# Substitutions in a minibinder against a bacterial MPN domain

The target is a bacterial MPN domain-containing protein, or possibly one domain of it. Its site is largely helical, with nonpolar side chains among charged ones.

Target sequence: MKMDAFNYDSQDEVIAAAIRFVEERATYTTETLQSPRASKDILRLRIGDKEREIFCVLYLNNQHQLLKVDELFMGTIDGAAVYPREIAKAALAHNAAAVILGHNHPSGITEPSSADRRITERIVSALGLLDIRVLDHVIVSTNSTFSFAEEGLL

Starting minibinder, 71 residues: MRLRRLRASPEHAAAVTADVPPEEYEEAKREAEEIMEEEGVDLSEAELRYLFALSVLLGGTIREIYRRFFR

Computed backbone of the complex, before any changes:
Amino acid sequence: MKMDAFNYDSQDEVIAAAIRFVEERATYTTETLQSPRASKDILRLRIGDKEREIFCVLYLNNQHQLLKVDELFMGTIDGAAVYPREIAKAALAHNAAAVILGHNHPSGITEPSSADRRITERIVSALGLLDIRVLDHVIVSTNSTFSFAEEGLL
Amino acid sequence: MRLRRLRASPEHAAAVTADVPPEEYEEAKREAEEIMEEEGVDLSEAELRYLFALSVLLGGTIREIYRRFFR
Repeated sequence: MKMDAFNYDSQDEVIAAAIRFVEERATYTTETLQSPRASKDILRLRIGDKEREIFCVLYLNNQHQLLKVDELFMGTIDGAAVYPREIAKAALAHNAAAVILGHNHPSGITEPSSADRRITERIVSALGLLDIRVLDHVIVSTNSTFSFAEEGLL
Repeated sequence: MRLRRLRASPEHAAAVTADVPPEEYEEAKREAEEIMEEEGVDLSEAELRYLFALSVLLGGTIREIYRRFFR
């Protein structure tokens, strides 16, 4: 089989275009991030297949329209270091009323770890101090997703 | 005075400051007392705890936080 360089570049270009499309819909159309599906789509596209753990924050206005997506470095392949202070500062800078959190598990298992639960609680407390709502935390992999909100953990 | 006041939650303030030594609050309270005298305002203990929690969360002095959120 001939390995076509266009196929590799074309895949990355299609993924980038899909990300732009879904984020533009979340930003500028009548559709909003009121359900987990839109946030799951964005997160799976951006980070679902990454080999490193990446933590994302979706910043939202009062109408749950997307203002910004930040991808935060997780430190190491096996670890995560997420700083509630930096999320709080970014939320204020974007004038966010709410956020959706997300990250991937390269293992493919989307059940939250105790560390995932703990960092979620810390971010909720930090943003709650600023009257900014955490609407969900979505864990993604190549093949599956987990929503804290759908499972009653938020 | 024009206030951009956030709603305070004692639970969130307590959570944010849970690992901070208590003497840091006493230092923050003394700085806030200077501000109260200078500005002619009276802040409750709850408001002082909230100011302190914001300074722990965001960094900065009590005076900077007061100017940003309470004026």

The site spans target residues P84 to L92 and R118 to D131. Every structure and outcome here is computed, not measured. Each step alters the current lead, initially the starting design, and substituted residues always belong to the binder.

## L6->M and L54->N

Loop residue L6 grazes target L130, and L54 in helix 3 rests against target L129. The variant ranks far worse and is dropped. No reliable binding arrangement emerges, perhaps because polar asparagine suits a leucine surface poorly.

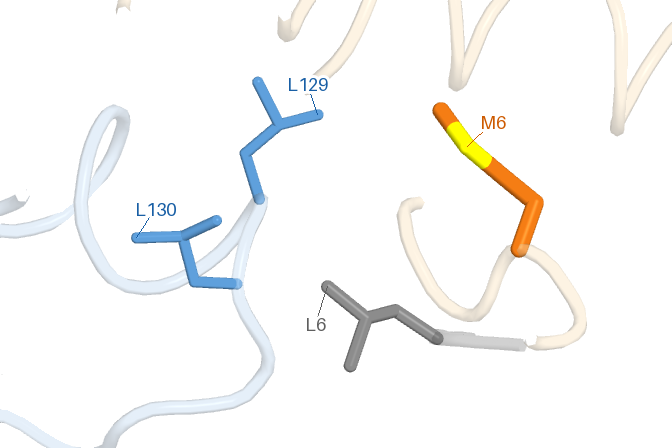
L6->M is overlaid on the earlier pose near target L129 and L130, with the old side chain gray, the new one orange and target residues blue. In every panel, a dashed line is a polar contact in that particular model; only those that persist from model to model count as bonds in the text.

## R7->S and A53->P

R7, in a loop, has no lasting target contact, while A53 in helix 3 sits against target L129. Predicted binding is much weaker, and the lead stands. The variant cannot be placed with confidence. Proline lacks a backbone hydrogen-bond donor and may disrupt the helix.

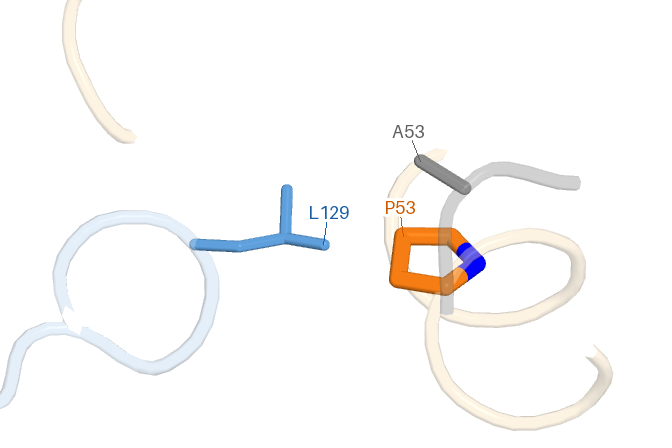
A53->P is overlaid on the earlier pose beside target L129.

## L6->F and F69->L

L6 brushes target L130, and F69 in helix 4 brushes target L92. The modelled interaction gets far weaker, so neither substitution stays. No dependable pose remains, which such light contacts do not explain.

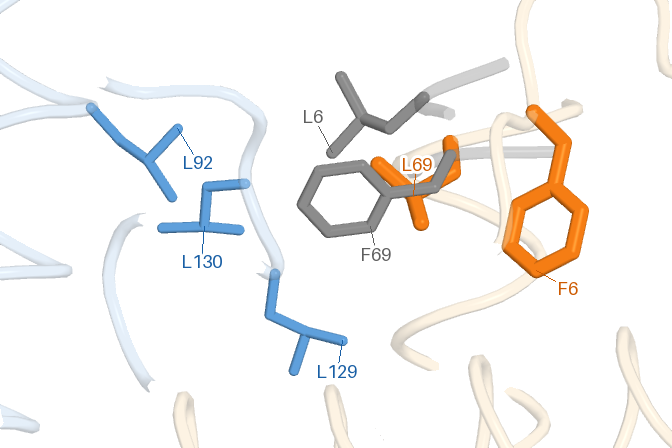
L6->F and F69->L are overlaid on the earlier pose with target L92, L129 and L130.

## A15->I and A18->E

A15 in helix 1 just reaches target S125, and loop residue A18 has no steady partner. The pair is predicted to boost binding and becomes the current lead. I15 packs against target E121, R122 and S125, while E18 forms a salt bridge with target R118. Added packing and charge pairing may both contribute.

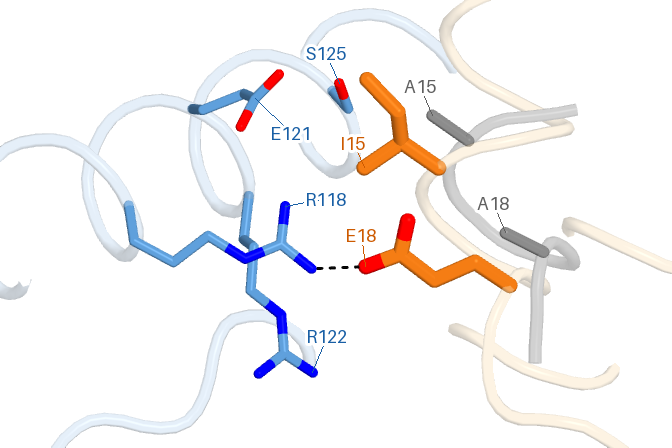
A15->I and A18->E appear with target R118, E121, R122 and S125.

## A8->F and H12->A

Loop residue A8 makes no lasting contact, whereas H12 in helix 1 lies against target S125, G128 and L129. This variant ranks far worse and is discarded. Its placement is uncertain, plausibly because alanine cannot cover the surface that histidine's ring does.

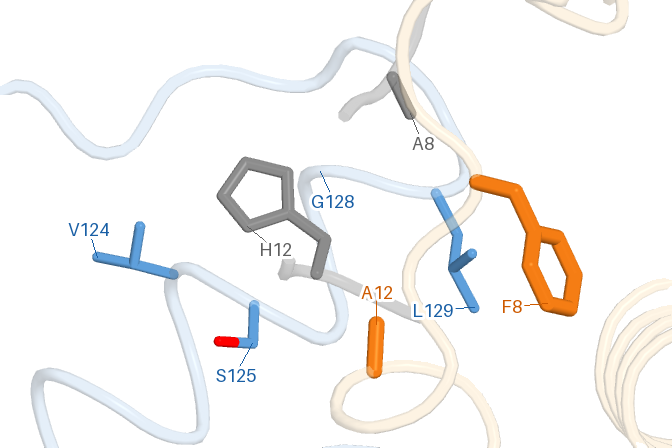
H12->A and A8->F appear with target V124, S125, G128 and L129.

## E18->M and Y50->I

E18 pairs with target R118. Y50 in helix 3 packs against target L129 and hydrogen-bonds to its backbone. The substitutions are predicted to diminish binding greatly and are rejected. The binder adopts another pose, with I50 against target A17 and F21 and M18 lacking a steady partner. Losing both polar links may unsettle the original arrangement.

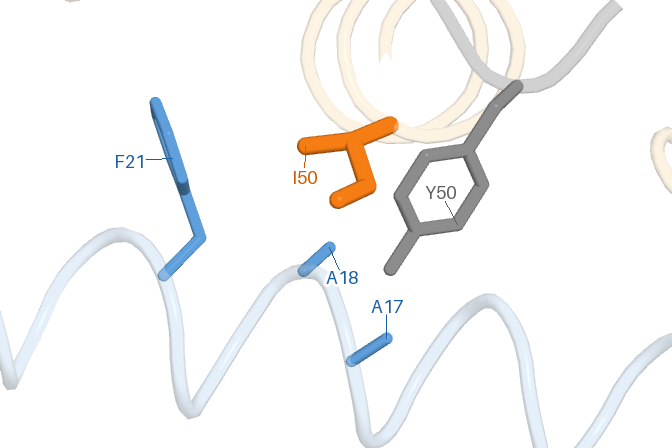
Y50->I appears with target A17, A18 and F21, the old binder overlaid on the new pose.

## A53->I and R68->A

A53 contacts target L129, and R68 in helix 4 skims target L92. The modelled interaction weakens sharply, leaving the lead unchanged. No convincing pose is found. Branched isoleucine may crowd a space that fits alanine.

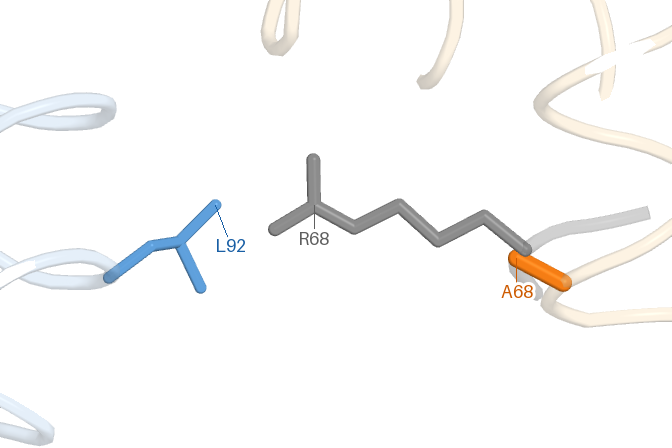
R68->A is overlaid on the earlier pose beside target L92.

## L58->F and R68->Y

L58 in helix 3 packs against target L92, which R68 touches lightly. The variant is predicted to bind far more weakly and is set aside. F58 reaches target A88, K89, L92 and L130, and its backbone hydrogen-bonds to target R85. However, Y68 has no steady contact and binder L57 loses target L130, so the ring may displace existing packing.

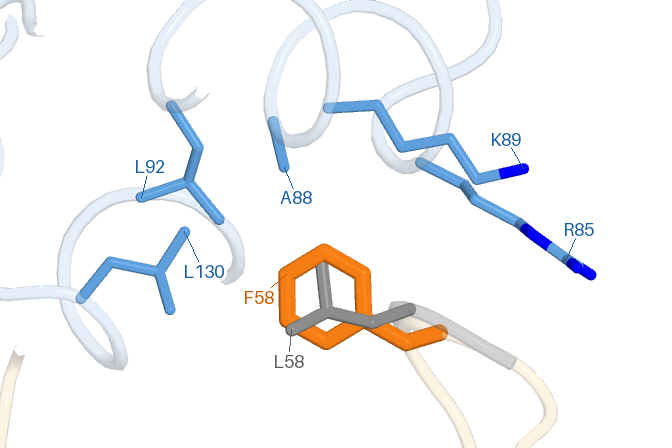
L58->F appears with target R85, A88, K89, L92 and L130.

## L54->M and L58->F

L54 now only grazes target L129 and L130, while L58 rests on target L92. This pair ranks far worse and is not kept. M54 packs against target L129 and L130, and F58 against target K89, L92 and L130, but binder L57 again loses L130. Phenylalanine is the shared suspect, though the broader contacts alone do not explain the decline.

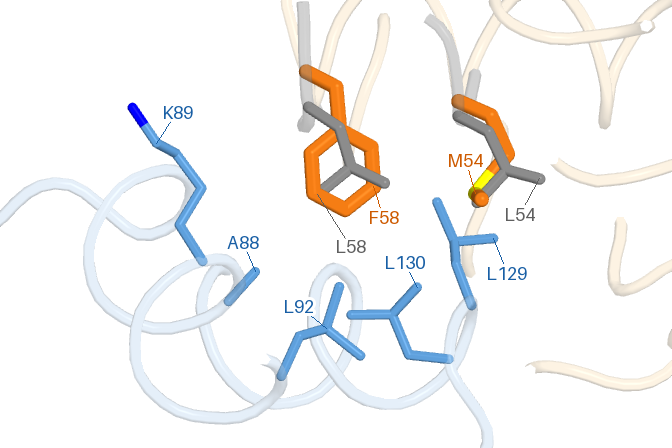
L58->F and L54->M appear with target A88, K89, L92, L129 and L130.

## A13->G and Y50->Q

A13 in helix 1 brushes target L129, the packing and hydrogen-bond partner of Y50. Predicted binding falls steeply, and the lead is retained. In a different pose, Q50 grazes target A18 and F21, and G13 has no lasting contact. Flexible glycine may loosen helix 1, though its effect cannot be separated from glutamine's.

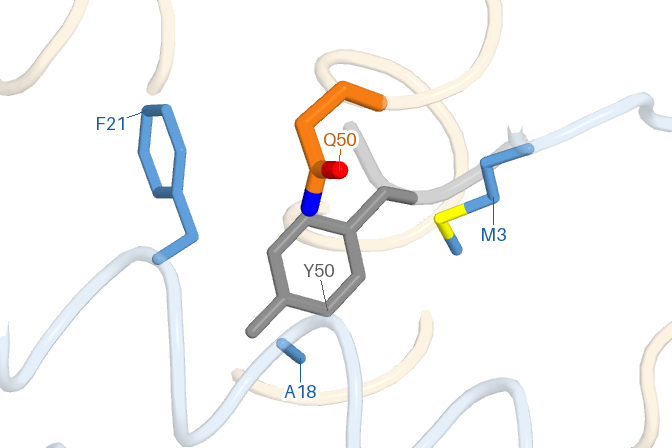
Y50->Q appears with target M3, A18 and F21, the old binder overlaid on the new pose.

## R7->L and I15->A

R7 has no steady partner, while I15 lies against target E121, R122 and S125. The variant ranks far worse and is abandoned. It has no trustworthy pose. Lost isoleucine packing may matter, but the starting design docks with alanine here, so replacing R7 may also contribute.

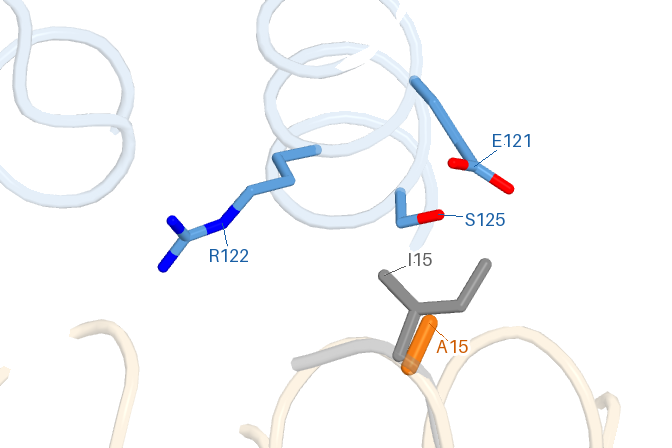
I15->A is overlaid on the earlier pose with target E121, R122 and S125.

## S9->N and Y50->Q

Loop residue S9 makes no lasting contact, and Y50 both packs against and hydrogen-bonds to target L129. The variant is predicted to bind more tightly and takes over as the current lead. Q50 keeps the backbone hydrogen bond, N9 brushes target L129, and packing on target L130 passes from binder L57 to L54. The tyrosine ring thus seems dispensable, and the earlier decline with glutamine probably involves G13 or the absence of N9.

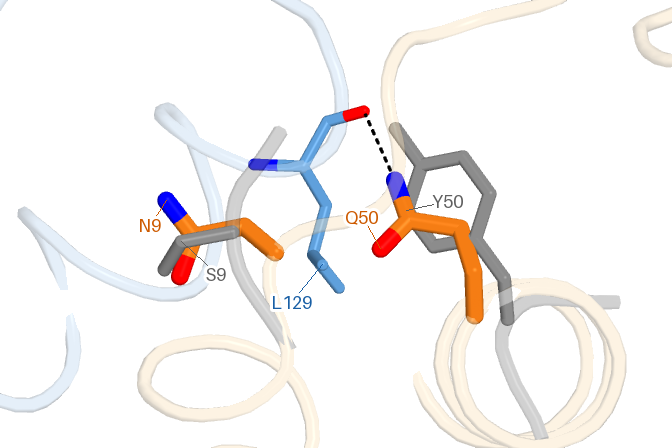
Y50->Q and S9->N appear beside target L129.

## H12->T and A13->L

H12 now packs against target V124, S125, G128 and L129 and hydrogen-bonds to S125, while A13 skims L129. The modelled interaction gets much weaker, and both substitutions are dropped. No reliable pose results. As with alanine, a smaller residue at position 12 may leave a gap, although leucine at 13 could also crowd the interface.

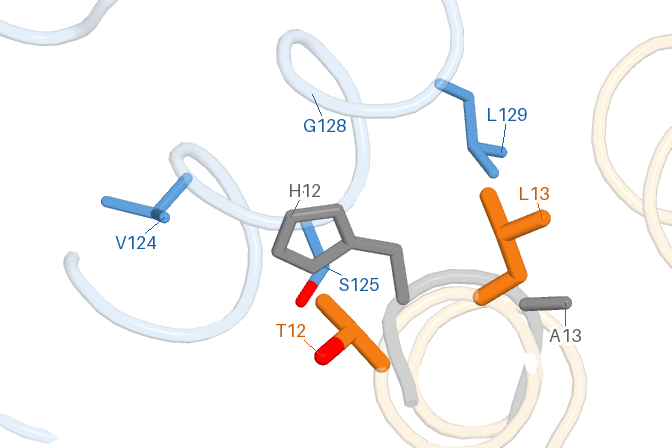
H12->T and A13->L are overlaid on the earlier pose with target V124, S125, G128 and L129.

## A13->V and Q50->K

A13 lightly touches target L129, whose backbone accepts a hydrogen bond from Q50. The pair ranks better and is carried forward. V13 still grazes L129, and K50 gives up the hydrogen bond, brushing target L129 and D131. Binder M1, L3 and A53 gain packing on target L92, L130 and L129, respectively. Binder L6 loses target L130, and H12 loses target G128 and its hydrogen bond to S125. Repacking, or lysine's attraction to aspartate, may explain the gain.

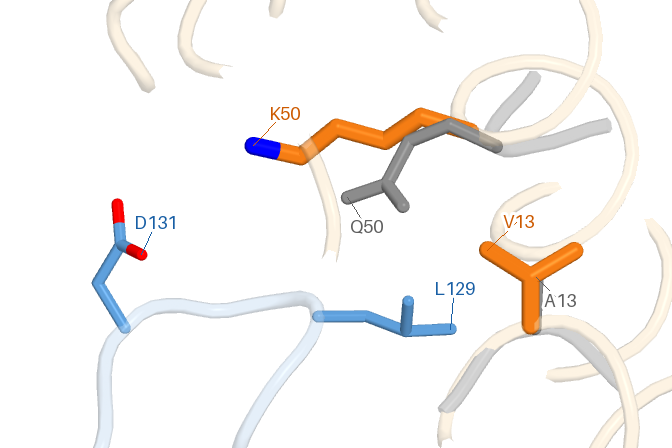
Q50->K and A13->V appear with target L129 and D131.

## L57->F and G59->K

L57 in helix 3 packs against target R85, A88 and A126, and loop residue G59 grazes R85. The substitutions are predicted to diminish binding markedly, so the lead stays. F57 adds target P84 and K59 packs against R85, but the pose shifts, parting binder I15 from target R122 and binder L58 from target L92. The ring's bulk, or a positive charge beside arginine, may push the binder aside.

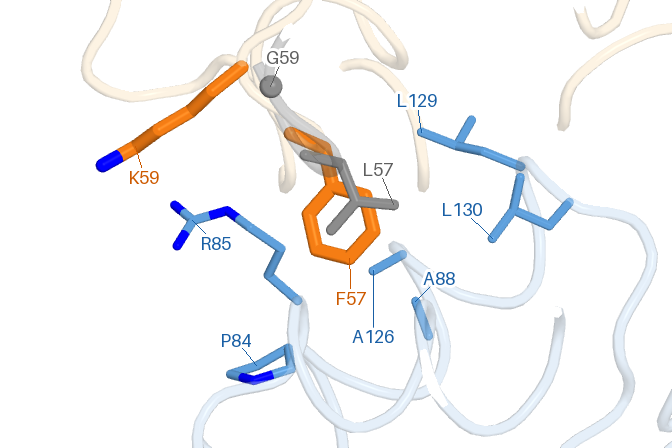
L57->F and G59->K appear with target P84, R85, A88, A126, L129 and L130.

## K50->E and L58->F

K50 brushes target L129 and D131, and L58 rests against target L92. Predicted binding is far weaker, and the pair is rejected. The binder cannot be positioned confidently. Glutamate may repel D131, and phenylalanine at 58 again accompanies a large decline.

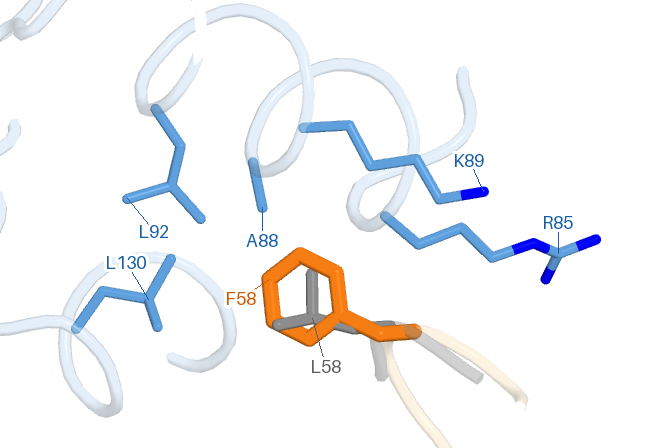
L58->F appears with target R85, A88, K89, L92 and L130.

## What the target asks of a binder

The best design carries S9->N, A13->V, A15->I, A18->E and Y50->K, the last by way of glutamine. It ranks far better than the start, and its interface is predicted with confidence.

Final sequence: MRLRRLRANPEHVAIVTEDVPPEEYEEAKREAEEIMEEEGVDLSEAELRKLFALSVLLGGTIREIYRRFFR

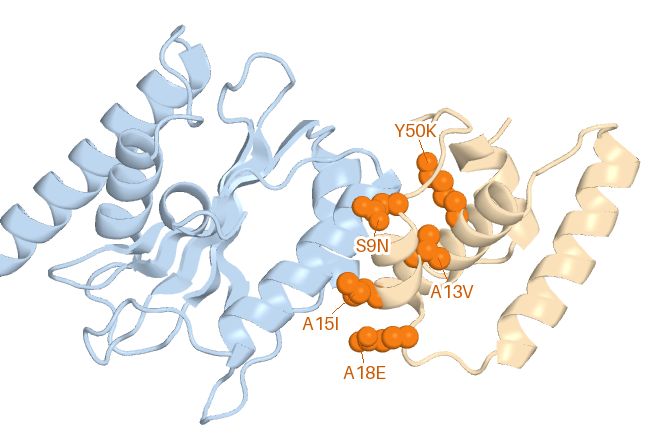
The final complex shows the target in pale blue, the binder in pale orange and side chains that differ from the start as orange spheres.

The predictions favor nonpolar coverage of target L92, L129 and L130, supplied by binder M1, L3, V16, A53, L54, L58 and F69, with binder L57 against target R85, A88 and A126. In helix 1 they favor histidine at 12 against target S125, valine at 13, and isoleucine at 15 across target E121, R122 and S125. At the edges, they favor glutamate at 18 for target R118 and lysine at 50 near target D131.

They disfavor variants with phenylalanine at 57 or 58, proline or isoleucine at 53, asparagine at 54, a smaller residue at 12, glycine or leucine at 13, or isoleucine or glutamate at 50. Because substitutions come in pairs, each preference is an inference.